Designing a minibinder against the YlxP-like protein of Persephonella hydrogeniphila

The target was the YlxP-like protein from Persephonella hydrogeniphila.

Target sequence: MIIGSIIFDFHIPYSNSLKEKRMVVRSVKEKLKSKFNVSVSEVGNQDLWQSAQIAVVTVAPDQKQVEKVMQNVINFVEANFPELHINIYKELI

Starting binder sequence: MKKAIIAIYKLAEEALKREEKNLKEQAKKAEGKEKKKIKKELKAAKKLLKKLVEFLEEQEKEENS

This is the structural model for those sequences.
């Protein structure tokens, strides 16, 4: 049993309020939960208007399956949120 | 950095609890070798969940001391 985590550092250049940023974060979280069996939460930059740090966690029986899910999550975020500037940090726990 | 790590481990706890529940349901429907495989995965999930809970409890103690 392997745990994989991704930290997305999002920059949202068009956001002009905490409310606008939180709507983007909510959209990311809901779409990921809808598409993947993952746990998702904002874990940093909660008070920033144009930045969000979101963690995505998945569990699978082995490293290959975990890595496949993590890559699919990354590809999905890049495809569905092309307007976001993203830095990605991956780790197995 | 430490706060982010704790948040990630709390998400891992949530994910493992959900997987434990899913594996229990799968084991009820499975037979033979498949059931044995699912029960092995369930045991691994429970063991890993225990380790995560112990880690989180230690981090809570360090914050409060």
């Amino acid at each position: 049993m392997i745990i994989g985590s991704i930290i997305f550092d999002f920059h949202i250049p068009y956001s002009n309020s905490l409310k606008e940023k939180r709507m983007v974060v909510r959209s990311v979280k809901e779409k990921l939960k809808s598409k993947f069996n993952v746990s998702v939460s904002e874990v940093g930059n909660q008070d920033l208007w144009q930045s969000a740090q979101i963690a995505v966690v998945t569990v699978a029986p082995d490293q290959k399956q975990v890595e496949k899910v993590m890559q699919n999550v990354i590809n999905f975020v890049e495809a569905n949120f092309p307007e976001l500037h993203i830095n990605i940090y991956k780790e197995l726990i | 950095m430490k706060k982010a790590i704790i948040a990630i481990y709390k998400l891992a706890e949530e994910a493992l609890k959900r997987e434990e529940k899913n594996l229990k349901e799968q084991a009820k429907k499975a037979e033979g070798k498949e059931k044995k495989k699912i029960k092995k995965e369930l045991k691994a999930a429970k063991k890993l969940l225990k380790k995560l809970v112990e880690f989180l409890e230690e981090q809570e103690k360090e914050e409060n001391s």

All structures and outcomes described here were computed, and none was measured by experiment.

1. Together, Ala7Tyr, Glu41Lys and Ala45Tyr were predicted to leave the binder holding the target far less tightly. In the starting design, Ala7 on the binder's first helix lay against target Val43, while Glu41 and Ala45 on the second helix met target Pro61 and Met1, respectively. The variant could not be placed reliably on the target. Tyrosine rings may have crowded sites that had held only methyl groups, although no substitution was tested alone. The starting design remained the running best.

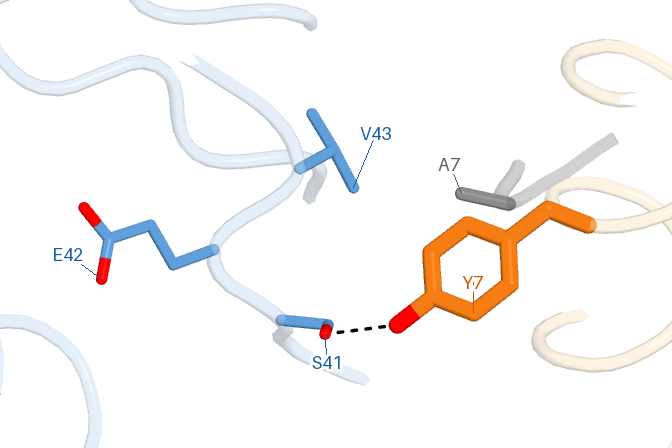
Ala7Tyr beside target Ser41, Glu42 and Val43, with the old side chain in gray, the new one in orange and the target's residues in blue. Dashes in these pictures mark polar contacts in a single prediction; some don't hold up in repeat predictions, and the text doesn't count them.

2. Leu16Ser, Leu23Lys and Ala44Leu left the design a weaker predicted binder and were discarded. On the first helix, Leu16 had rested on target Val59, which serine only grazed, and Lys23 lost the leucine's marginal contact with target Met1. On the second helix, Leu44 reached Met1 more fully than alanine had, and elsewhere binder Ala15 settled against Val59. These gains perhaps failed to repay the hydrophobic surface lost at position 16.

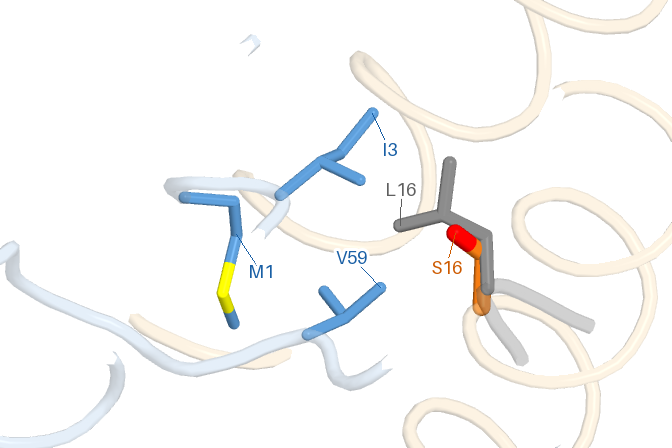
Leu16Ser with target Met1, Ile3 and Val59.

3. As a result of Gln26Ile, Glu41Asn and Leu48Thr, predicted affinity toward the target was gained. Position 26, on the first helix, made no lasting contact with the target before or after. On the second helix, Asn41 still met target Pro61, and Thr48 still met target Met1 and Ile3. The new contacts arose elsewhere, between binder Ala15 and target Val59 and between binder Leu16 and target Met1. Shorter side chains on the second helix may have let the first sit closer, but the credit could not be divided. All three substitutions entered the running best.

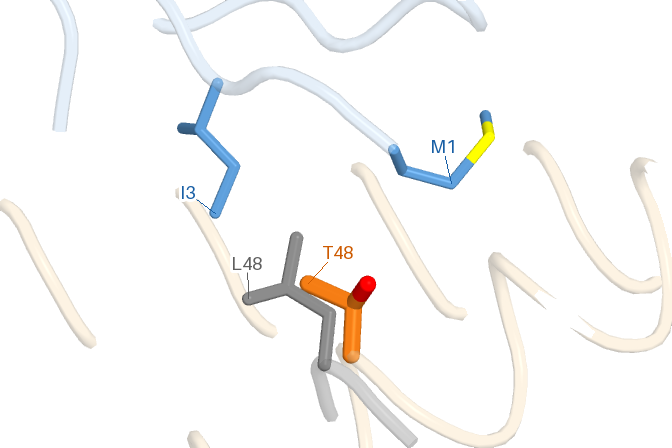
Leu48Thr next to target Met1 and Ile3.

4. Leu11Glu, Ala15Val and Arg18Lys rendered the binder far less potent in predicted binding and were dropped. All three lay on the first helix. Leu11 had covered target strand residues Ser39, Val40, Ser41, Ala55 and Val57, Ala15 had touched target Val59, and both had made backbone hydrogen bonds to Ser39. Arg18 had hydrogen-bonded to target Asn37, Ser39 and the backbone of Val38. No dependable arrangement emerged for the variant. Burying a charge at position 11 was a plausible cause, though lysine also offers fewer hydrogen-bond donors than arginine.

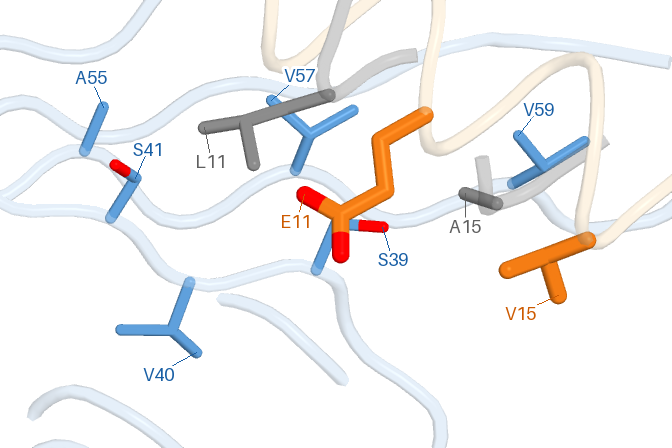
Leu11Glu and Ala15Val among target Ser39, Val40, Ser41, Ala55, Val57 and Val59.

5. The variant carrying Tyr9His, Lys10Glu and Glu25Arg was predicted to be about as good a binder as the running best. Histidine kept the tyrosine's contact with target Ile93, suggesting that either ring could serve there. Positions 10 and 25, also on the first helix, had no stable partner on the target, which may explain why their charges could be reversed. Binder Ala45 lost its contact with target Met1. The running best was retained.

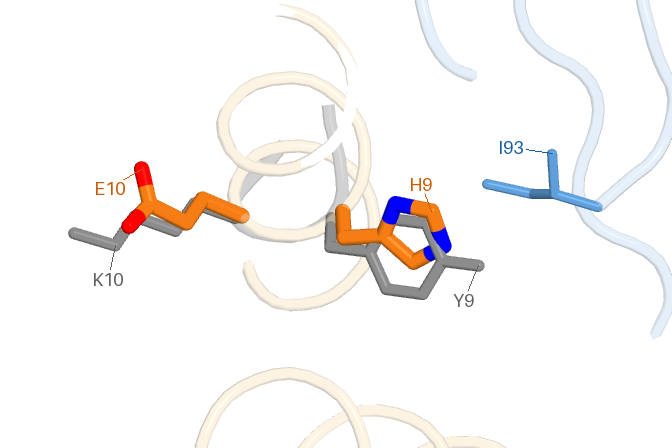
Tyr9His and Lys10Glu shown with target Ile93.

6. With Ile8His, Tyr9Leu and Arg18Tyr, the binder was expected to hold the target much less tightly. Binder Ile8 and Tyr9 had leaned on target Ile7 and Ile93, respectively, and Arg18 had supplied hydrogen bonds farther along the first helix. The variant's position on the target was uncertain. A polar histidine facing isoleucine, or the loss of arginine's guanidinium group, could have been responsible, and a cost from Leu9 could not be excluded. None was kept.

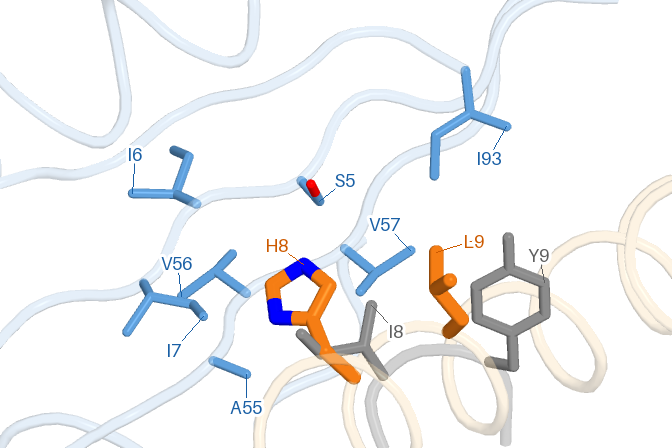
Ile8His and Tyr9Leu near target residues including Ser5, Ile7, Ala55, Val57 and Ile93.

7. Ala12Asn left the design a much weaker binder in the prediction. Ala12, on the first helix, had tucked its methyl group against target Ile3, and with asparagine there the model found no convincing way to seat the binder. Because this step changed one residue, it showed that position 12 was itself sensitive. The larger, polar amide probably lacked either room or hydrogen-bond partners on this hydrophobic patch. Alanine stayed.

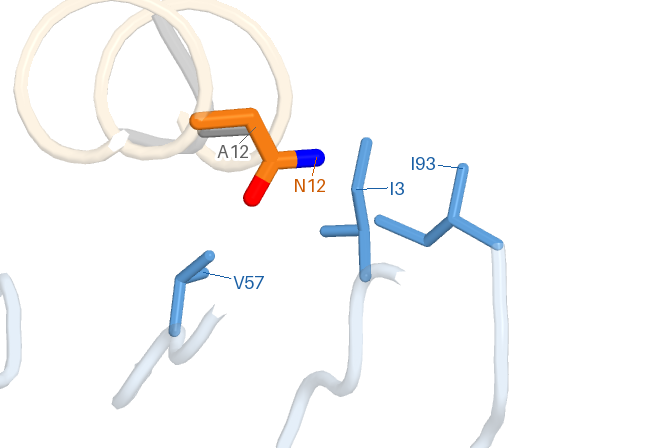
Ala12Asn, with the variant laid onto the earlier design's pose, beside target Ile3, Val57 and Ile93.

8. As a result of Leu11Gln, a great deal of predicted affinity was lost. Leucine had spanned target Ser39, Val40, Ser41, Ala55 and Val57, whereas the glutamine variant had no well-defined binding mode. Glutamine is uncharged and close to leucine in size, so polarity alone appeared enough to disrupt this site. An amide must give up bonds to water on burial, and valine and alanine side chains offer none in return. Leucine was retained.

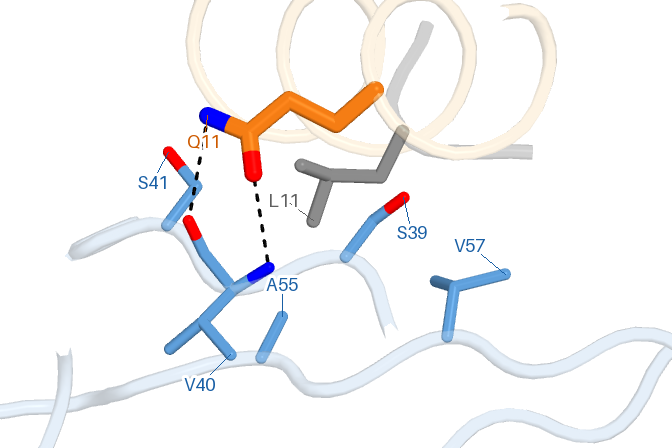
Leu11Gln with target Ser39, Val40, Ser41, Ala55 and Val57.

9. Ala7Tyr, Ala12Ile and Ala15Trp were computed to render the binder far less potent. These first-helix alanines had faced target Val43, Ile3 and Val59, respectively, and the variant yielded no trustworthy complex. The replacements were all largely hydrophobic, so added bulk at one or more sites was the likelier problem, perhaps holding the helix away from the target's strands. The running best was unchanged.

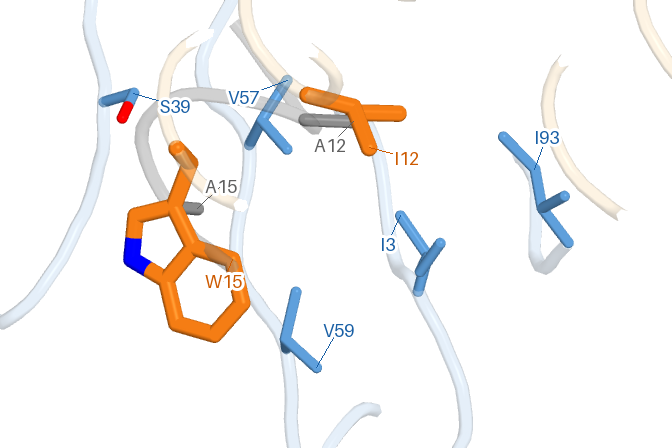
Ala15Trp and Ala12Ile near target Ile3, Ser39, Val57, Val59 and Ile93.

10. The Ala12Met, Arg18Val and Ala45Trp variant was modelled as a far worse binder than the running best and was set aside. Binder Ala12 and Ala45 had touched target Ile3 and Met1, and Arg18 had bonded to the target segment from Asn37 to Ser39. The new contacts could not be assigned with confidence. Valine's side chain cannot form hydrogen bonds, and methionine and tryptophan need much more space than alanine, so any of the three might have contributed.

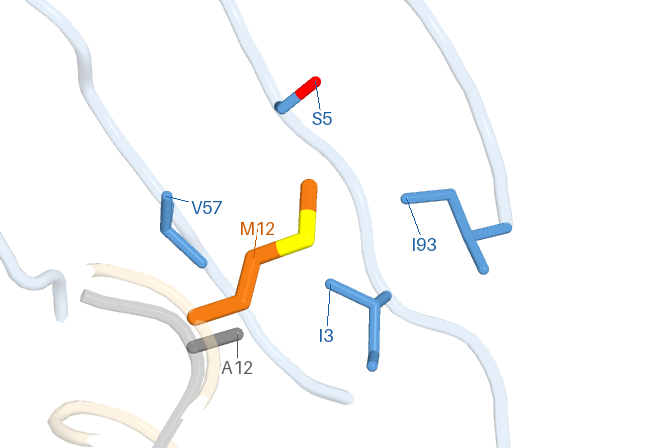
Ala12Met beside target Ile3, Ser5, Val57 and Ile93.

11. Leu16His, Arg18Thr and Glu19Ile were predicted to leave the binder far more loosely bound. On the first helix, Leu16 had bridged target Met1 and Val59, Glu19 had also lain against Val59, and Arg18 had made its hydrogen bonds nearby. No reliable placement was found for the variant. Histidine may have suited the nonpolar patch poorly, and threonine was probably too short to reach arginine's partners. The substitutions were not carried forward.

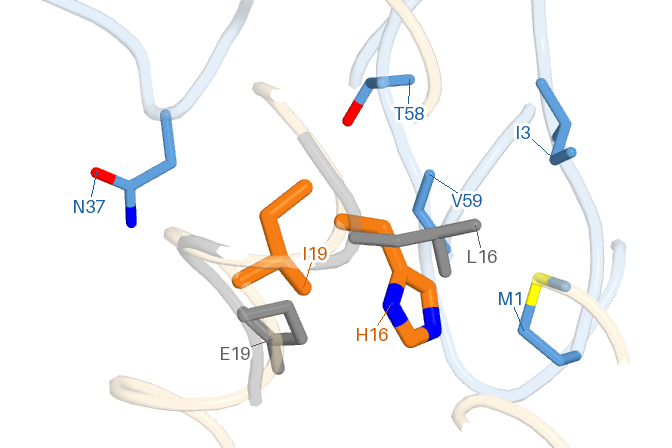
Glu19Ile and Leu16His with target Met1, Ile3, Asn37, Thr58 and Val59.

12. Ala4Thr left the design a stronger predicted binder. Alanine, near the start of the first helix, had made no consistent contact with the target, but threonine reached target Val43, already the partner of binder Ala7. Its branched side chain carries a methyl group that can meet valine while the hydroxyl remains available to water. The gain probably came from this extension of the interface at its edge, and Thr4 joined the running best.

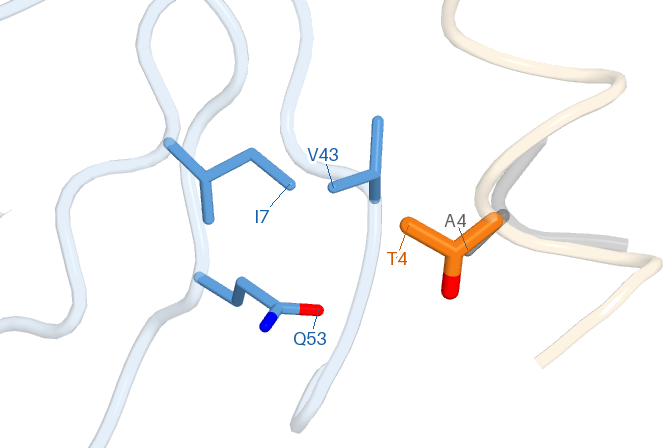
Ala4Thr near target Ile7, Val43 and Gln53.

13. With Ala15Gln, predicted affinity was neither appreciably gained nor lost. Alanine had touched target Val59. Glutamine lay against target Val38, Thr58 and Val59 and hydrogen-bonded to both the side chains and backbones of target Asn37 and Ser39. However, binder Arg18 lost its bond to Ser39, and binder Ala45 lost contact with target Met1. The new interactions may only have offset those losses and the cost of removing an amide from water. Alanine was kept.

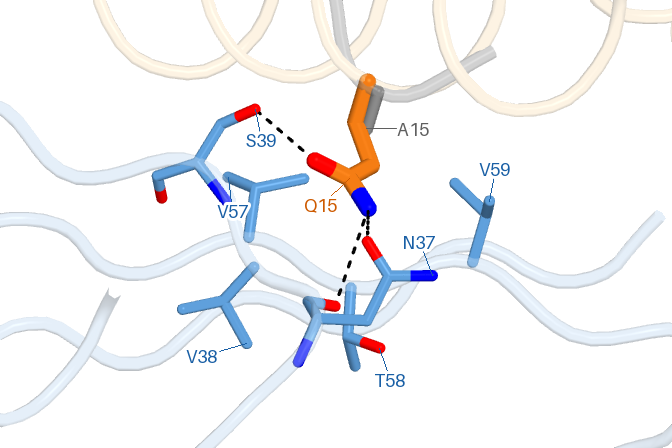
Ala15Gln among target Asn37, Val38, Ser39, Val57, Thr58 and Val59.

14. Lys35Arg rendered the binder, by prediction, about as potent as before. Neither side chain engaged the target steadily from this site on the second helix. Exchanging one positive residue for another outside the interface presumably changed little that the target encountered, and the running best kept its lysine.

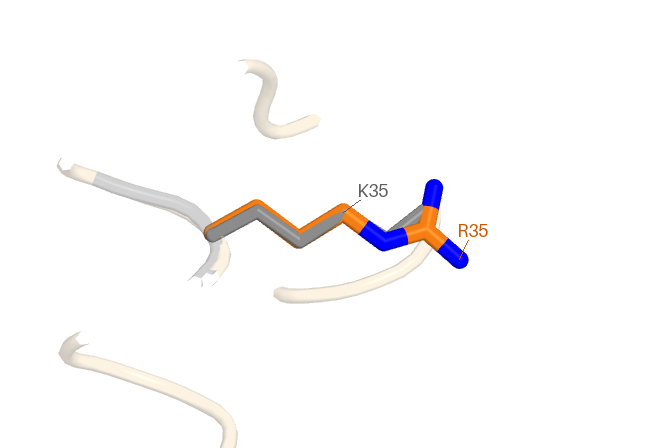
Lys35Arg, with no target residue close enough to be drawn.

15. The Lys37Arg variant was expected to bind about as well as the running best. This second-helix position also lacked a persistent target contact with either residue, so arginine's extra hydrogen-bonding capacity apparently found no use in binding. The substitution was not adopted.

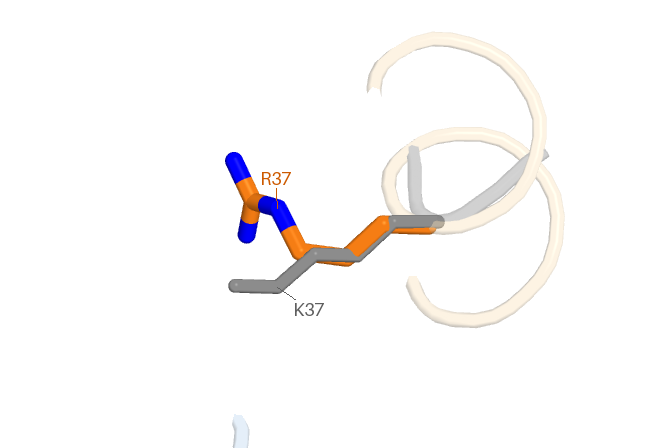
Lys37Arg on the binder, with no target residue within drawing range.

16. Glu19Asp was predicted to leave the binder holding the target less tightly. Both acids touched target Val59 from the first helix, so the contacts did not explain the loss. Aspartate has one methylene group fewer to offer the valine and is less favorable in a helix, and either could have mattered. Glutamate stayed.

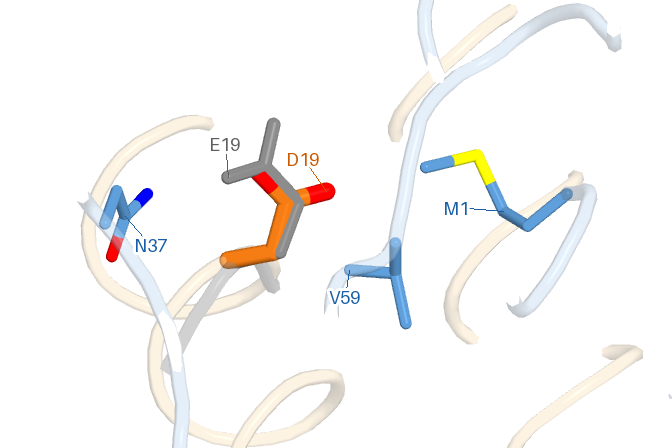
Glu19Asp beside target Met1, Asn37 and Val59.

The best design overall came from step 12 and carried Ala4Thr, Gln26Ile, Glu41Asn and Leu48Thr. It was predicted to bind better than the starting design, and its interface was modelled with moderate confidence.

Final binder sequence: MKKTIIAIYKLAEEALKREEKNLKEIAKKAEGKEKKKIKKNLKAAKKTLKKLVEFLEEQEKEENS

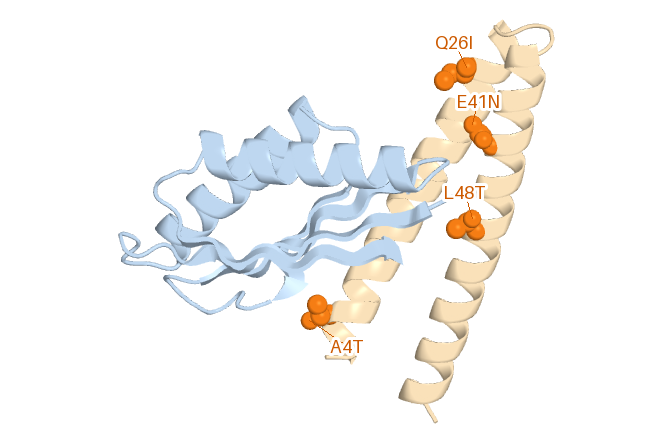
The whole final complex, with the target in pale blue, the binder in pale orange and the side chains that differ from the start as orange spheres.

Against this target, the predictions favored a helix laying a mostly nonpolar face across the strands. The clearest preferences were for hydrophobic leucine at binder position 11, small alanine at 12, threonine over alanine at 4, and glutamate over aspartate at 19. Binder Ala7, Ile8 and Leu16 continued the nonpolar face, while Glu14 and Arg18 supplied hydrogen bonds around target Ser39. Every variant that replaced Ala7, Ile8, Leu16 or Arg18 fared worse, though always with other substitutions present, and Glu14 was never varied. Position 9 tolerated histidine in a combined substitution, and position 15 tolerated glutamine.

On the second helix, the favored design set Asn41 against target Pro61 and the compact Ala44, Ala45 and Thr48 around target Met1, with Thr48 hydrogen-bonded to the Met1 backbone. Asn41 and Thr48 were tested only together with Ile26. The predictions argued against polar side chains at binder positions 11 and 12, against enlarging several interface alanines at once, and less directly against giving up Arg18. They showed no benefit from exchanging lysine for arginine away from the target.